Reading a nanobody interface on an HTH arsR-type domain protein

The target is the HTH arsR-type domain-containing protein from Candidatus Methanoperedens nitroreducens, and the binder is a nanobody; residues are numbered sequentially along each chain shown.

Target sequence: MHDKIKVYKSRYFENHMKFNDDEQKILNQLKKDMPRKIIKILMEHPGASRKEISGEIGITDQAVSWYMKHLRTDGIIVSETLGQFNKYYVSAKAVQIMQNVLQNEPLKAI

Starting nanobody, the first template: QVQLVESGGGLVQAGGSLRLSCAASGSISRFFNVGWYRQAPGKQRELVAAIVTPRSTDYADSVKGRFTLSRDNAKNTVYLQMNSLKPEDTAVYYCNVLGKGSYWGQGTQVTVSS

Computed backbone of the complex, before any changes:
């Protein structure tokens, strides 16, 4: 999985020469194990809650909150409160970047 | 598999309007990041508008205030209302939805003449 991201990133450089700031932020997070797992969960299950994410990957709710804060600051994740719970989504910008860089198959690459 | 069919493209003068439609096979209410991308020749495909959460839609800065994304769940159709069109809006417009995979239509051409 990590190796596919490196290969796709290399192909992107060959074709585009540079990444802008937003592209670099998403690609940097995708290199990291835990952020990549969280992004994959949200791509497969948009609207997952903190508890659903922590249960799936086996870390504490506090650790998920820490990662979500950073991913949201980078513009990769957005949240919405529905009832008593926060629901998490991958931002449209991050989806666009992943689909452009990963050649229309981002779920298979990550 | 989900099939998406775009319609409503065409040739229009600058300042004019078009309404794009994307009809989906099956229920569109289950999909996320429902929206439109566009690609001009020799350029990267770029986001135009997408419904990101149940309450929010993201727009590219270049179309904000001019384009409106909406959906009709009963008709399984997504619409893009494009007003105040500019030659820079000329592109093939693609409908895109995310479910268990990323699904794309074949695209509809929009050409804005000066």
């Amino acid at each position: 999985m990590h190796d596919k991201i490196k290969v796709y990133k290399s192909r992107y450089f060959e074709n585009h020469m540079k990444f802008n700031d937003d592209e670099q932020k998403i690609l940097n997070q995708l290199k990291k194990d835990m952020p990549r797992k969280i992004i994959k969960i949200l791509m497969e299950h948009p609207g997952a809650s903190r508890k659903e994410i922590s249960g799936e990957i086996g870390i504490t709710d506090q650790a998920v909150s820490w990662y979500m804060k950073h991913l949201r600051t980078d513009g990769i994740i957005v949240s919405e409160t529905l009832g008593q719970f926060n629901k998490y989504y991958v931002s449209a910008k991050a989806v666009q970047i992943m689909q452009n860089v990963l050649q229309n198959e981002p779920l298979k690459a990550i | 598999q989900v099939q998406l069919v775009e319609s409503g493209g065409g040739l229009v003068q600058a300042g004019g309007s078009l309404r794009l439609s994307c009809a989906a096979s099956g229920s569109i209410s289950r999909f996320f990041n429902v929206g439109w991308y566009r690609q001009a020749p020799g350029k990267q495909r770029e986001l135009v508008a997408a419904i990101v959460t149940p309450r929010s839609t993201d727009y590219a800065d270049s179309v904000k205030g001019r384009f409106t994304l909406s959906r009709d769940n009963a008709k399984n159709t997504v619409y893009l209302q494009m007003n105040s069109l500019k030659p820079e809006d000329t592109a093939v417009y693609y409908c895109n939805v995310l479910g268990k995979g990323s699904y794309w239509g074949q695209g509809t051409q929009v050409t804005v003449s000066s």

The structures here are computed models, and whether a swap strengthens, weakens or preserves binding was likewise judged by computation, not measured.

1. The first round makes the swap Thr53Arg in CDR2 of the nanobody. It is predicted to be strongly damaging, so the template is unchanged. In the template, the Thr53 side chain hydrogen-bonds to the target's Glu80, a strand residue, and also rests against Glu80 and Tyr89. With arginine, the model finds no reliable placement for the complex, so the new contacts cannot be read. Opposite charges should attract arginine to Glu80, so charge alone does not account for the result. A likelier reason is size: arginine is far longer than threonine and may not fit the same space.

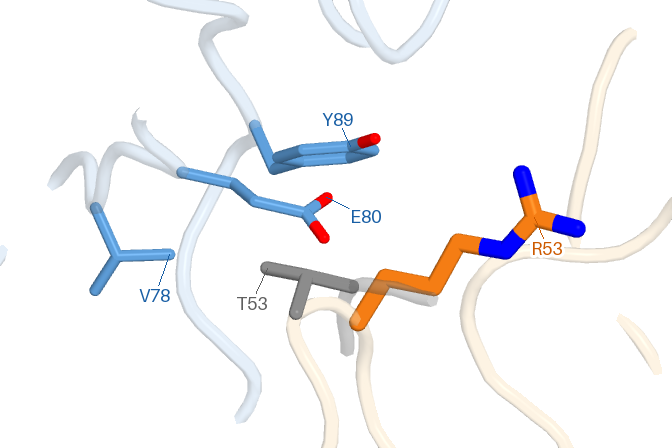
Close-up of Thr53Arg, with the old side chain in gray, the new one in orange and target residues Val78, Glu80 and Tyr89 in blue. In every panel, a dashed line is a polar contact in that particular model; the discussion ignores those that don't recur across predictions.

2. This round pairs Asp58Trp in CDR2 with Gly99Asp in CDR3. The pair scores far below the template and is not kept. Asp58 lies against the target's Ala92, while Gly99 has only light contact with the target's Met43 and Leu107. Once both are swapped, the predicted complex no longer settles into a trustworthy arrangement. Tryptophan brings much more bulk to Ala92, and aspartate brings a charge to two hydrophobic residues; either could plausibly hurt, but the round cannot separate them.

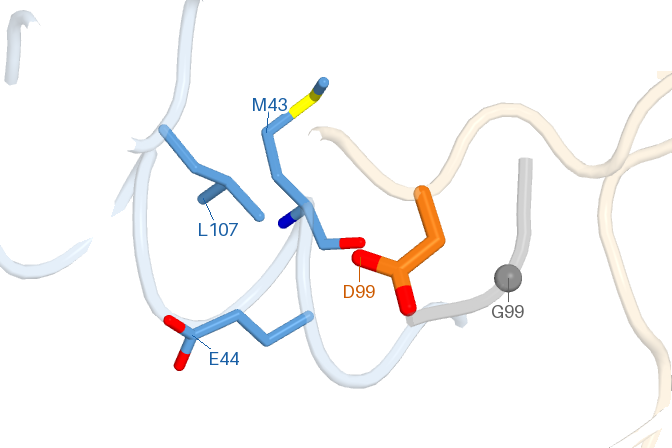
Close-up of Gly99Asp, with target residues Met43, Glu44 and Leu107.

3. Thr53Ile in CDR2 is tried together with Gly99Phe in CDR3. Together they are predicted to be highly damaging, and the template stands. Thr53 again starts with its hydrogen bond to the target's Glu80 and its contact with Tyr89, and Gly99 with its light touch on Met43 and Leu107. The model gives no dependable pose for the pair. Isoleucine is close to threonine in size but has no hydroxyl, so it cannot hydrogen-bond to Glu80 through its side chain. That loss may contribute, though the much larger phenylalanine at 99 could matter as much.

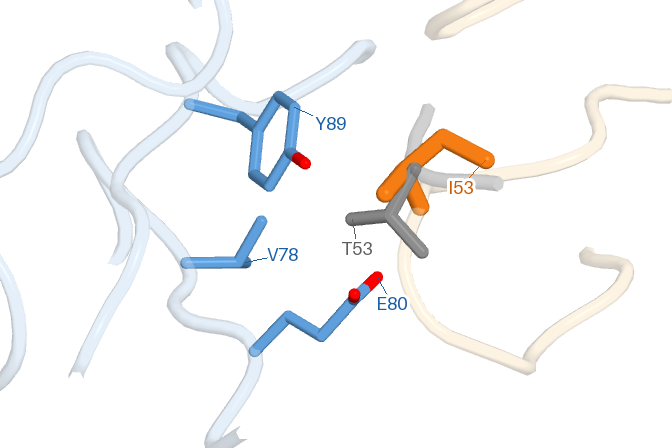
Close-up of Thr53Ile, with target residues Val78, Glu80 and Tyr89.

4. Here the swap is Asn96Ser, at the start of CDR3. It scores below the template, by a plain rather than a large margin, and is dropped. Asn96 makes only slight contact with the target's Gln99, a helix residue, and serine makes no lasting contact at all. Two hydrogen bonds elsewhere also disappear: nanobody Arg45 to target Asn104, and nanobody Ser102 to target Gln99. Serine's shorter side chain probably explains the lost touch at 96, but the contacts do not show why the more distant bonds go.

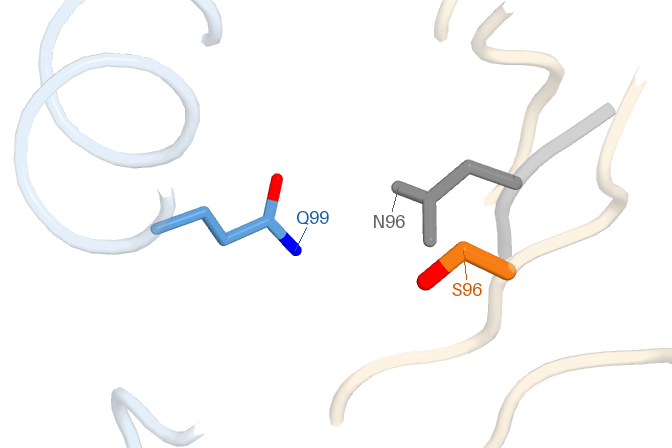
Close-up of Asn96Ser, with target residue Gln99.

5. Phe32Val changes a CDR1 residue. The swap is predicted to be severely damaging, and phenylalanine stays. In the template, the Phe32 ring lies against the target's Pro46, in a loop, and Tyr89, in a strand. Valine is also hydrophobic but smaller and without a ring. The modelled complex with valine is too uncertain to show what replaces the old contacts, so they do not explain the size of the drop.

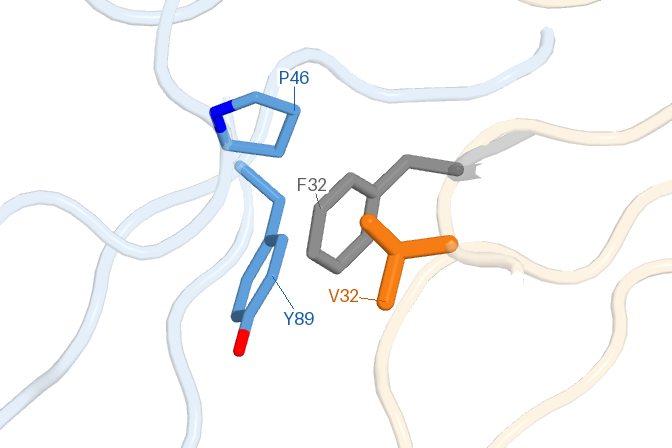
Close-up of Phe32Val, with target residues Pro46 and Tyr89.

6. The next swap is Arg55Tyr in CDR2. It scores far below the template, which keeps its arginine. Arg55 is closely engaged with the target's Glu80: its side chain forms a salt bridge there, and its backbone adds a hydrogen bond. The side chain also hydrogen-bonds to the backbone of target Thr81. With tyrosine, no convincing pose emerges. Tyrosine has no positive charge to pair with Glu80, which is the likely reason for the loss.

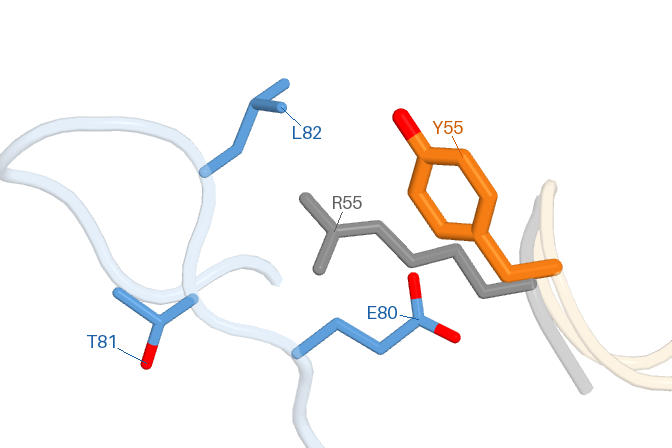
Close-up of Arg55Tyr, with target residues Glu80, Thr81 and Leu82.

7. Lys100Phe replaces a CDR3 lysine with an aromatic residue. It is predicted to be very damaging and is not carried forward. Lys100 has only a faint contact with the target's Leu107, a hydrophobic residue that might have been expected to welcome phenylalanine. The model of the variant is not firm enough to show where the new ring goes, and the contacts leave the result unexplained.

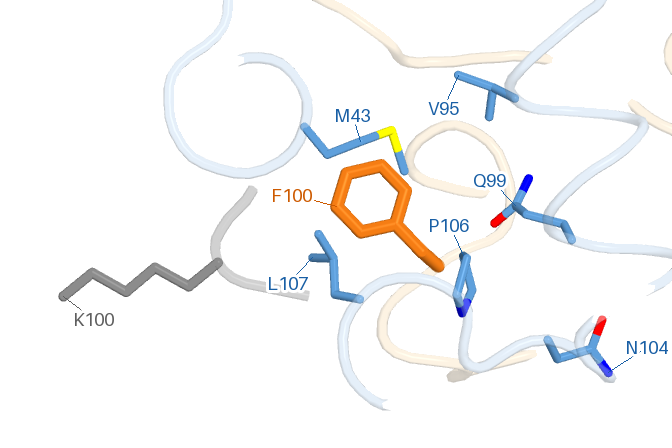
Close-up of Lys100Phe, with the variant laid onto the earlier design's pose and target residues Met43, Val95, Gln99, Asn104, Pro106 and Leu107.

8. Arg30Ser in CDR1 is combined with Gly99Ser in CDR3. The pair is predicted to be advantageous, by a plain margin, and both serines enter the template. Arg30 had no lasting contact with the target, whereas Ser30 lightly meets Pro46. Ser99 keeps the slight contacts with Met43 and Leu107 and adds one with Glu44. Small polar side chains seem to suit both places, but this round alone cannot divide the credit.

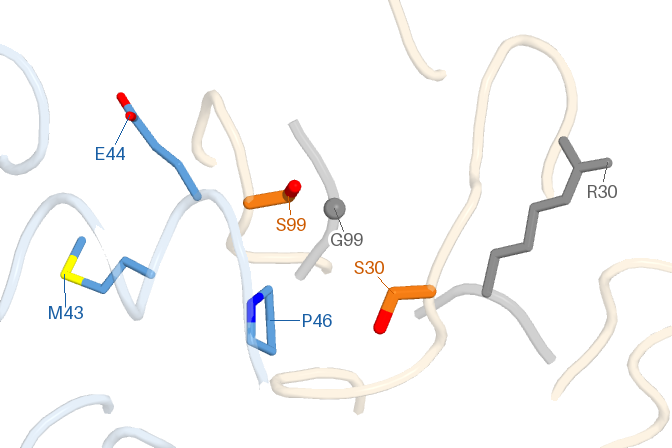
Close-up of Arg30Ser + Gly99Ser, with target residues Met43, Glu44 and Pro46.

9. Arg55Glu in CDR2 is made alongside Gly101Val in CDR3. The pair scores far below the new template and is rejected. Arg55 still lies against the target's Glu80, with a hydrogen bond from its backbone, and Gly101 lightly contacts Leu107. The variant yields no pose worth trusting. Glutamate would set one negative charge against another at Glu80, a probable cause of trouble, although the part played by valine at 101 remains unknown.

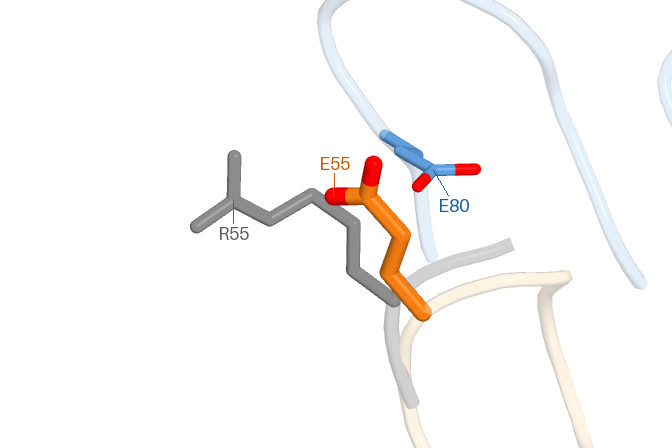
Close-up of Arg55Glu, with target residue Glu80.

10. Arg55Tyr returns, this time with Gly101Pro in CDR3. The combination is predicted to be strongly damaging, and the template holds. Here the contacts can be read. Tyr55 still rests on the target's Glu80 but loses the backbone hydrogen bond, and Pro101 has no steady partner. Asn33 gains contact with Pro46, and Ser99 with Met43, while Tyr37 loses Gln96, Leu98 loses Met43 and Trp104 loses Gln99. The missing positive charge at 55 is again a reasonable suspect, since Arg55Tyr alone also did badly in the starting design, but proline's share is unresolved.

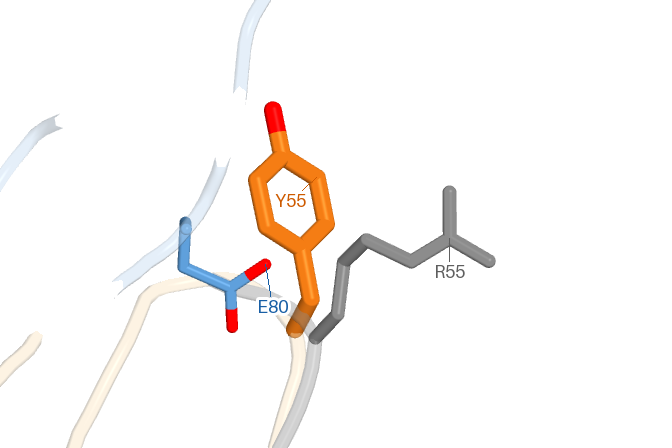
Close-up of Arg55Tyr, with target residue Glu80.

11. Ser99Gly restores the original CDR3 glycine while leaving Ser30 in place. It scores below the template, by a plain margin, so Ser99 stays. Glycine keeps the same light contacts with the target's Met43, Glu44 and Leu107, but the backbone hydrogen bond from nanobody Leu47 to target Gln96 is lost. This comparison shows that Ser99 is favored over glycine when Ser30 is present; the contacts at 99 itself do not say why.

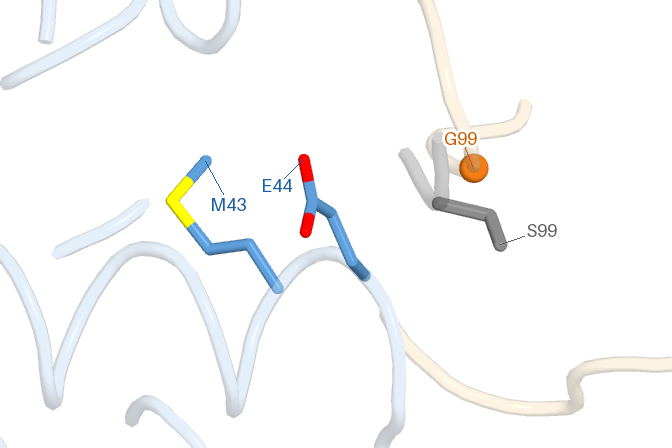
Close-up of Ser99Gly, with target residues Met43 and Glu44.

12. Ser56Asp places an acid in CDR2. The swap is predicted to be greatly damaging, and serine remains. Ser56 lightly touches the target's Glu80. The model cannot place the aspartate variant with any assurance, but a second negative charge near Glu80 would be expected to repel it.

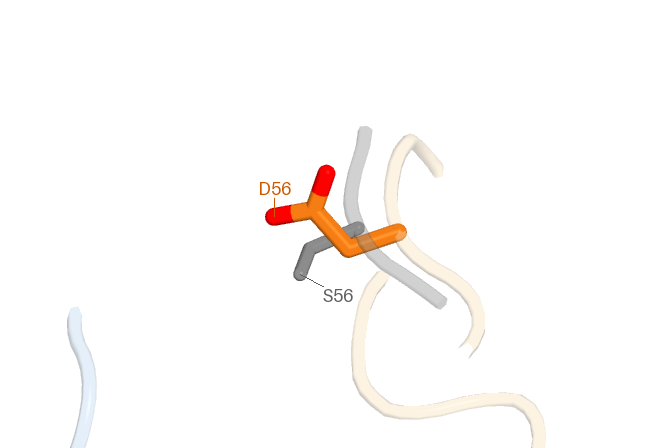
Close-up of Ser56Asp, with no target residue close enough to be drawn.

13. Val52Ala in CDR2 is joined with Leu98Ile in CDR3. The two score far below the template and are discarded. Val52 has light contacts with the target's Val78, Tyr89, Val90, Ser91 and Ala92; alanine keeps only the one with Tyr89. Leu98 sits firmly against Met43, Val95 and Leu107, whereas isoleucine meets them only loosely, along with Gln99. Weaker hydrophobic contact is the likely theme, but the round does not show which swap costs more.

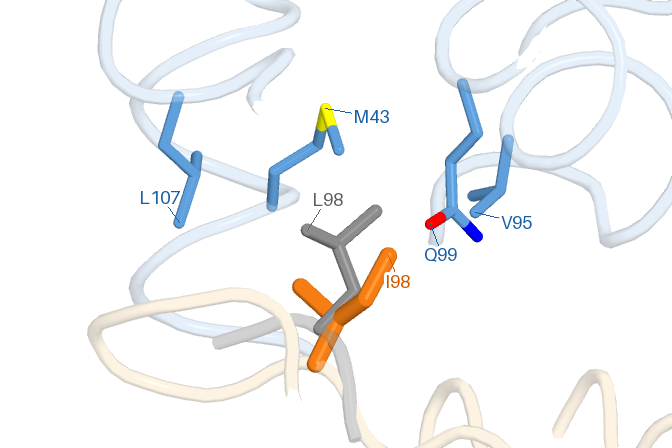
Close-up of Leu98Ile, with target residues Met43, Val95, Gln99 and Leu107.

14. Phe32Tyr adds a hydroxyl to the CDR1 ring. It is predicted to be damaging, though not among the heaviest losses, and phenylalanine is retained. Tyr32 still lies against the target's Pro46 but no longer against Tyr89. The slightly larger side chain may fit less well there.

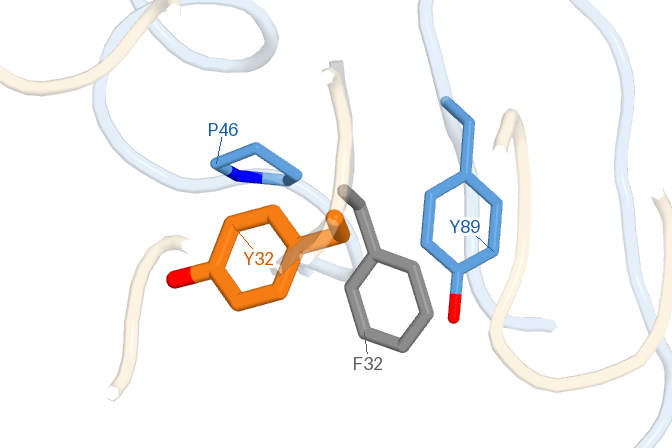
Close-up of Phe32Tyr, with target residues Pro46 and Tyr89.

15. Phe32Ser removes the ring at the same position. It is predicted to be highly advantageous, scoring far above the template, and Ser32 is carried forward. Serine keeps contact with the target's Tyr89 and gives up Pro46, which neighboring Asn33 now meets. Gly101 also gains a hydrogen bond, backbone to backbone, with target Met43. Losing the ring therefore cannot be what made valine fail. A side chain both small and polar fits all the results at 32: valine is small but not polar, and tyrosine is polar but large.

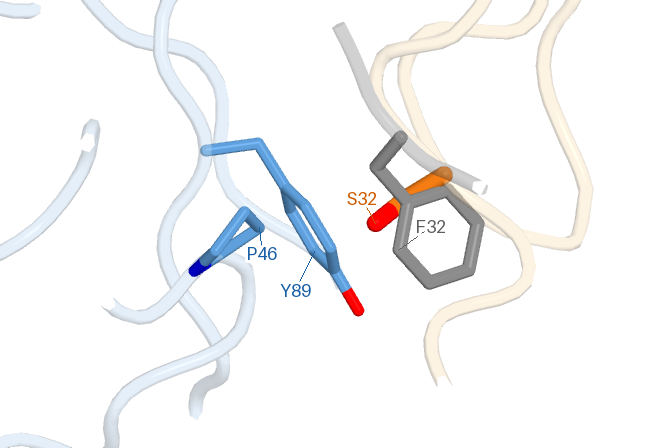
Close-up of Phe32Ser, with target residues Pro46 and Tyr89.

16. Asn96Lys revisits the start of CDR3. It scores far below the template, and asparagine stays. Asn96 now has a slight contact with the target's Val95. With lysine, the predicted arrangement is unreliable; a longer, charged side chain beside hydrophobic Val95 is a plausible cause.

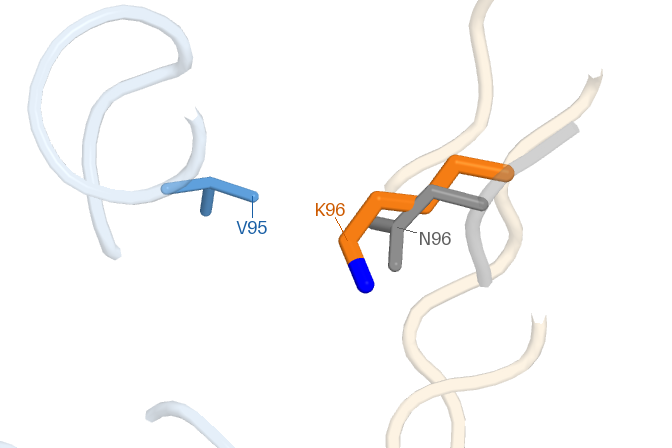
Close-up of Asn96Lys, with target residue Val95.

The overall best design therefore carries Arg30Ser + Phe32Ser + Gly99Ser, and is predicted to be far better than the starting nanobody.

Final sequence: QVQLVESGGGLVQAGGSLRLSCAASGSISSFSNVGWYRQAPGKQRELVAAIVTPRSTDYADSVKGRFTLSRDNAKNTVYLQMNSLKPEDTAVYYCNVLSKGSYWGQGTQVTVSS

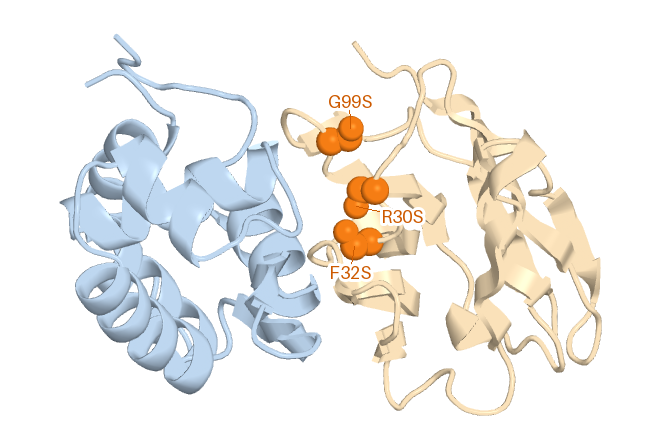
The whole final complex, with the target in pale blue, the nanobody in pale orange and the side chains that differ from the start as orange spheres.

What this target wants from a binder

The predictions favor a CDR2 that answers the target's Glu80. Position 55 wants a positive charge, since the variants with tyrosine or glutamate all fare badly, though two of the three carried a second swap. Position 53 favors threonine, small and able to hydrogen-bond; arginine fails alone, isoleucine only in a pair. Added acid near Glu80 is best avoided, as Ser56Asp suggests.

In CDR1, position 32 favors a small polar side chain facing Tyr89, with Asn33 beside it at Pro46. In CDR3, Leu98 supplies hydrophobic contact to Met43, Val90 and Val95, and the paired round hints that it should stay. Position 99 favors serine over glycine, while 96 favors asparagine over serine or lysine. Lys100 is best kept, for reasons the contacts seen when it was swapped do not reveal; in the final model its backbone hydrogen-bonds to that of Glu44. The benefit of Ser30 was never tested separately.

Framework residues Tyr37, Gln44, Arg45, Leu47 and Trp104 complete the modelled interface along Ala92, Val95, Gln96, Gln99 and Asn100. None was swapped, so their importance is inferred from contacts alone.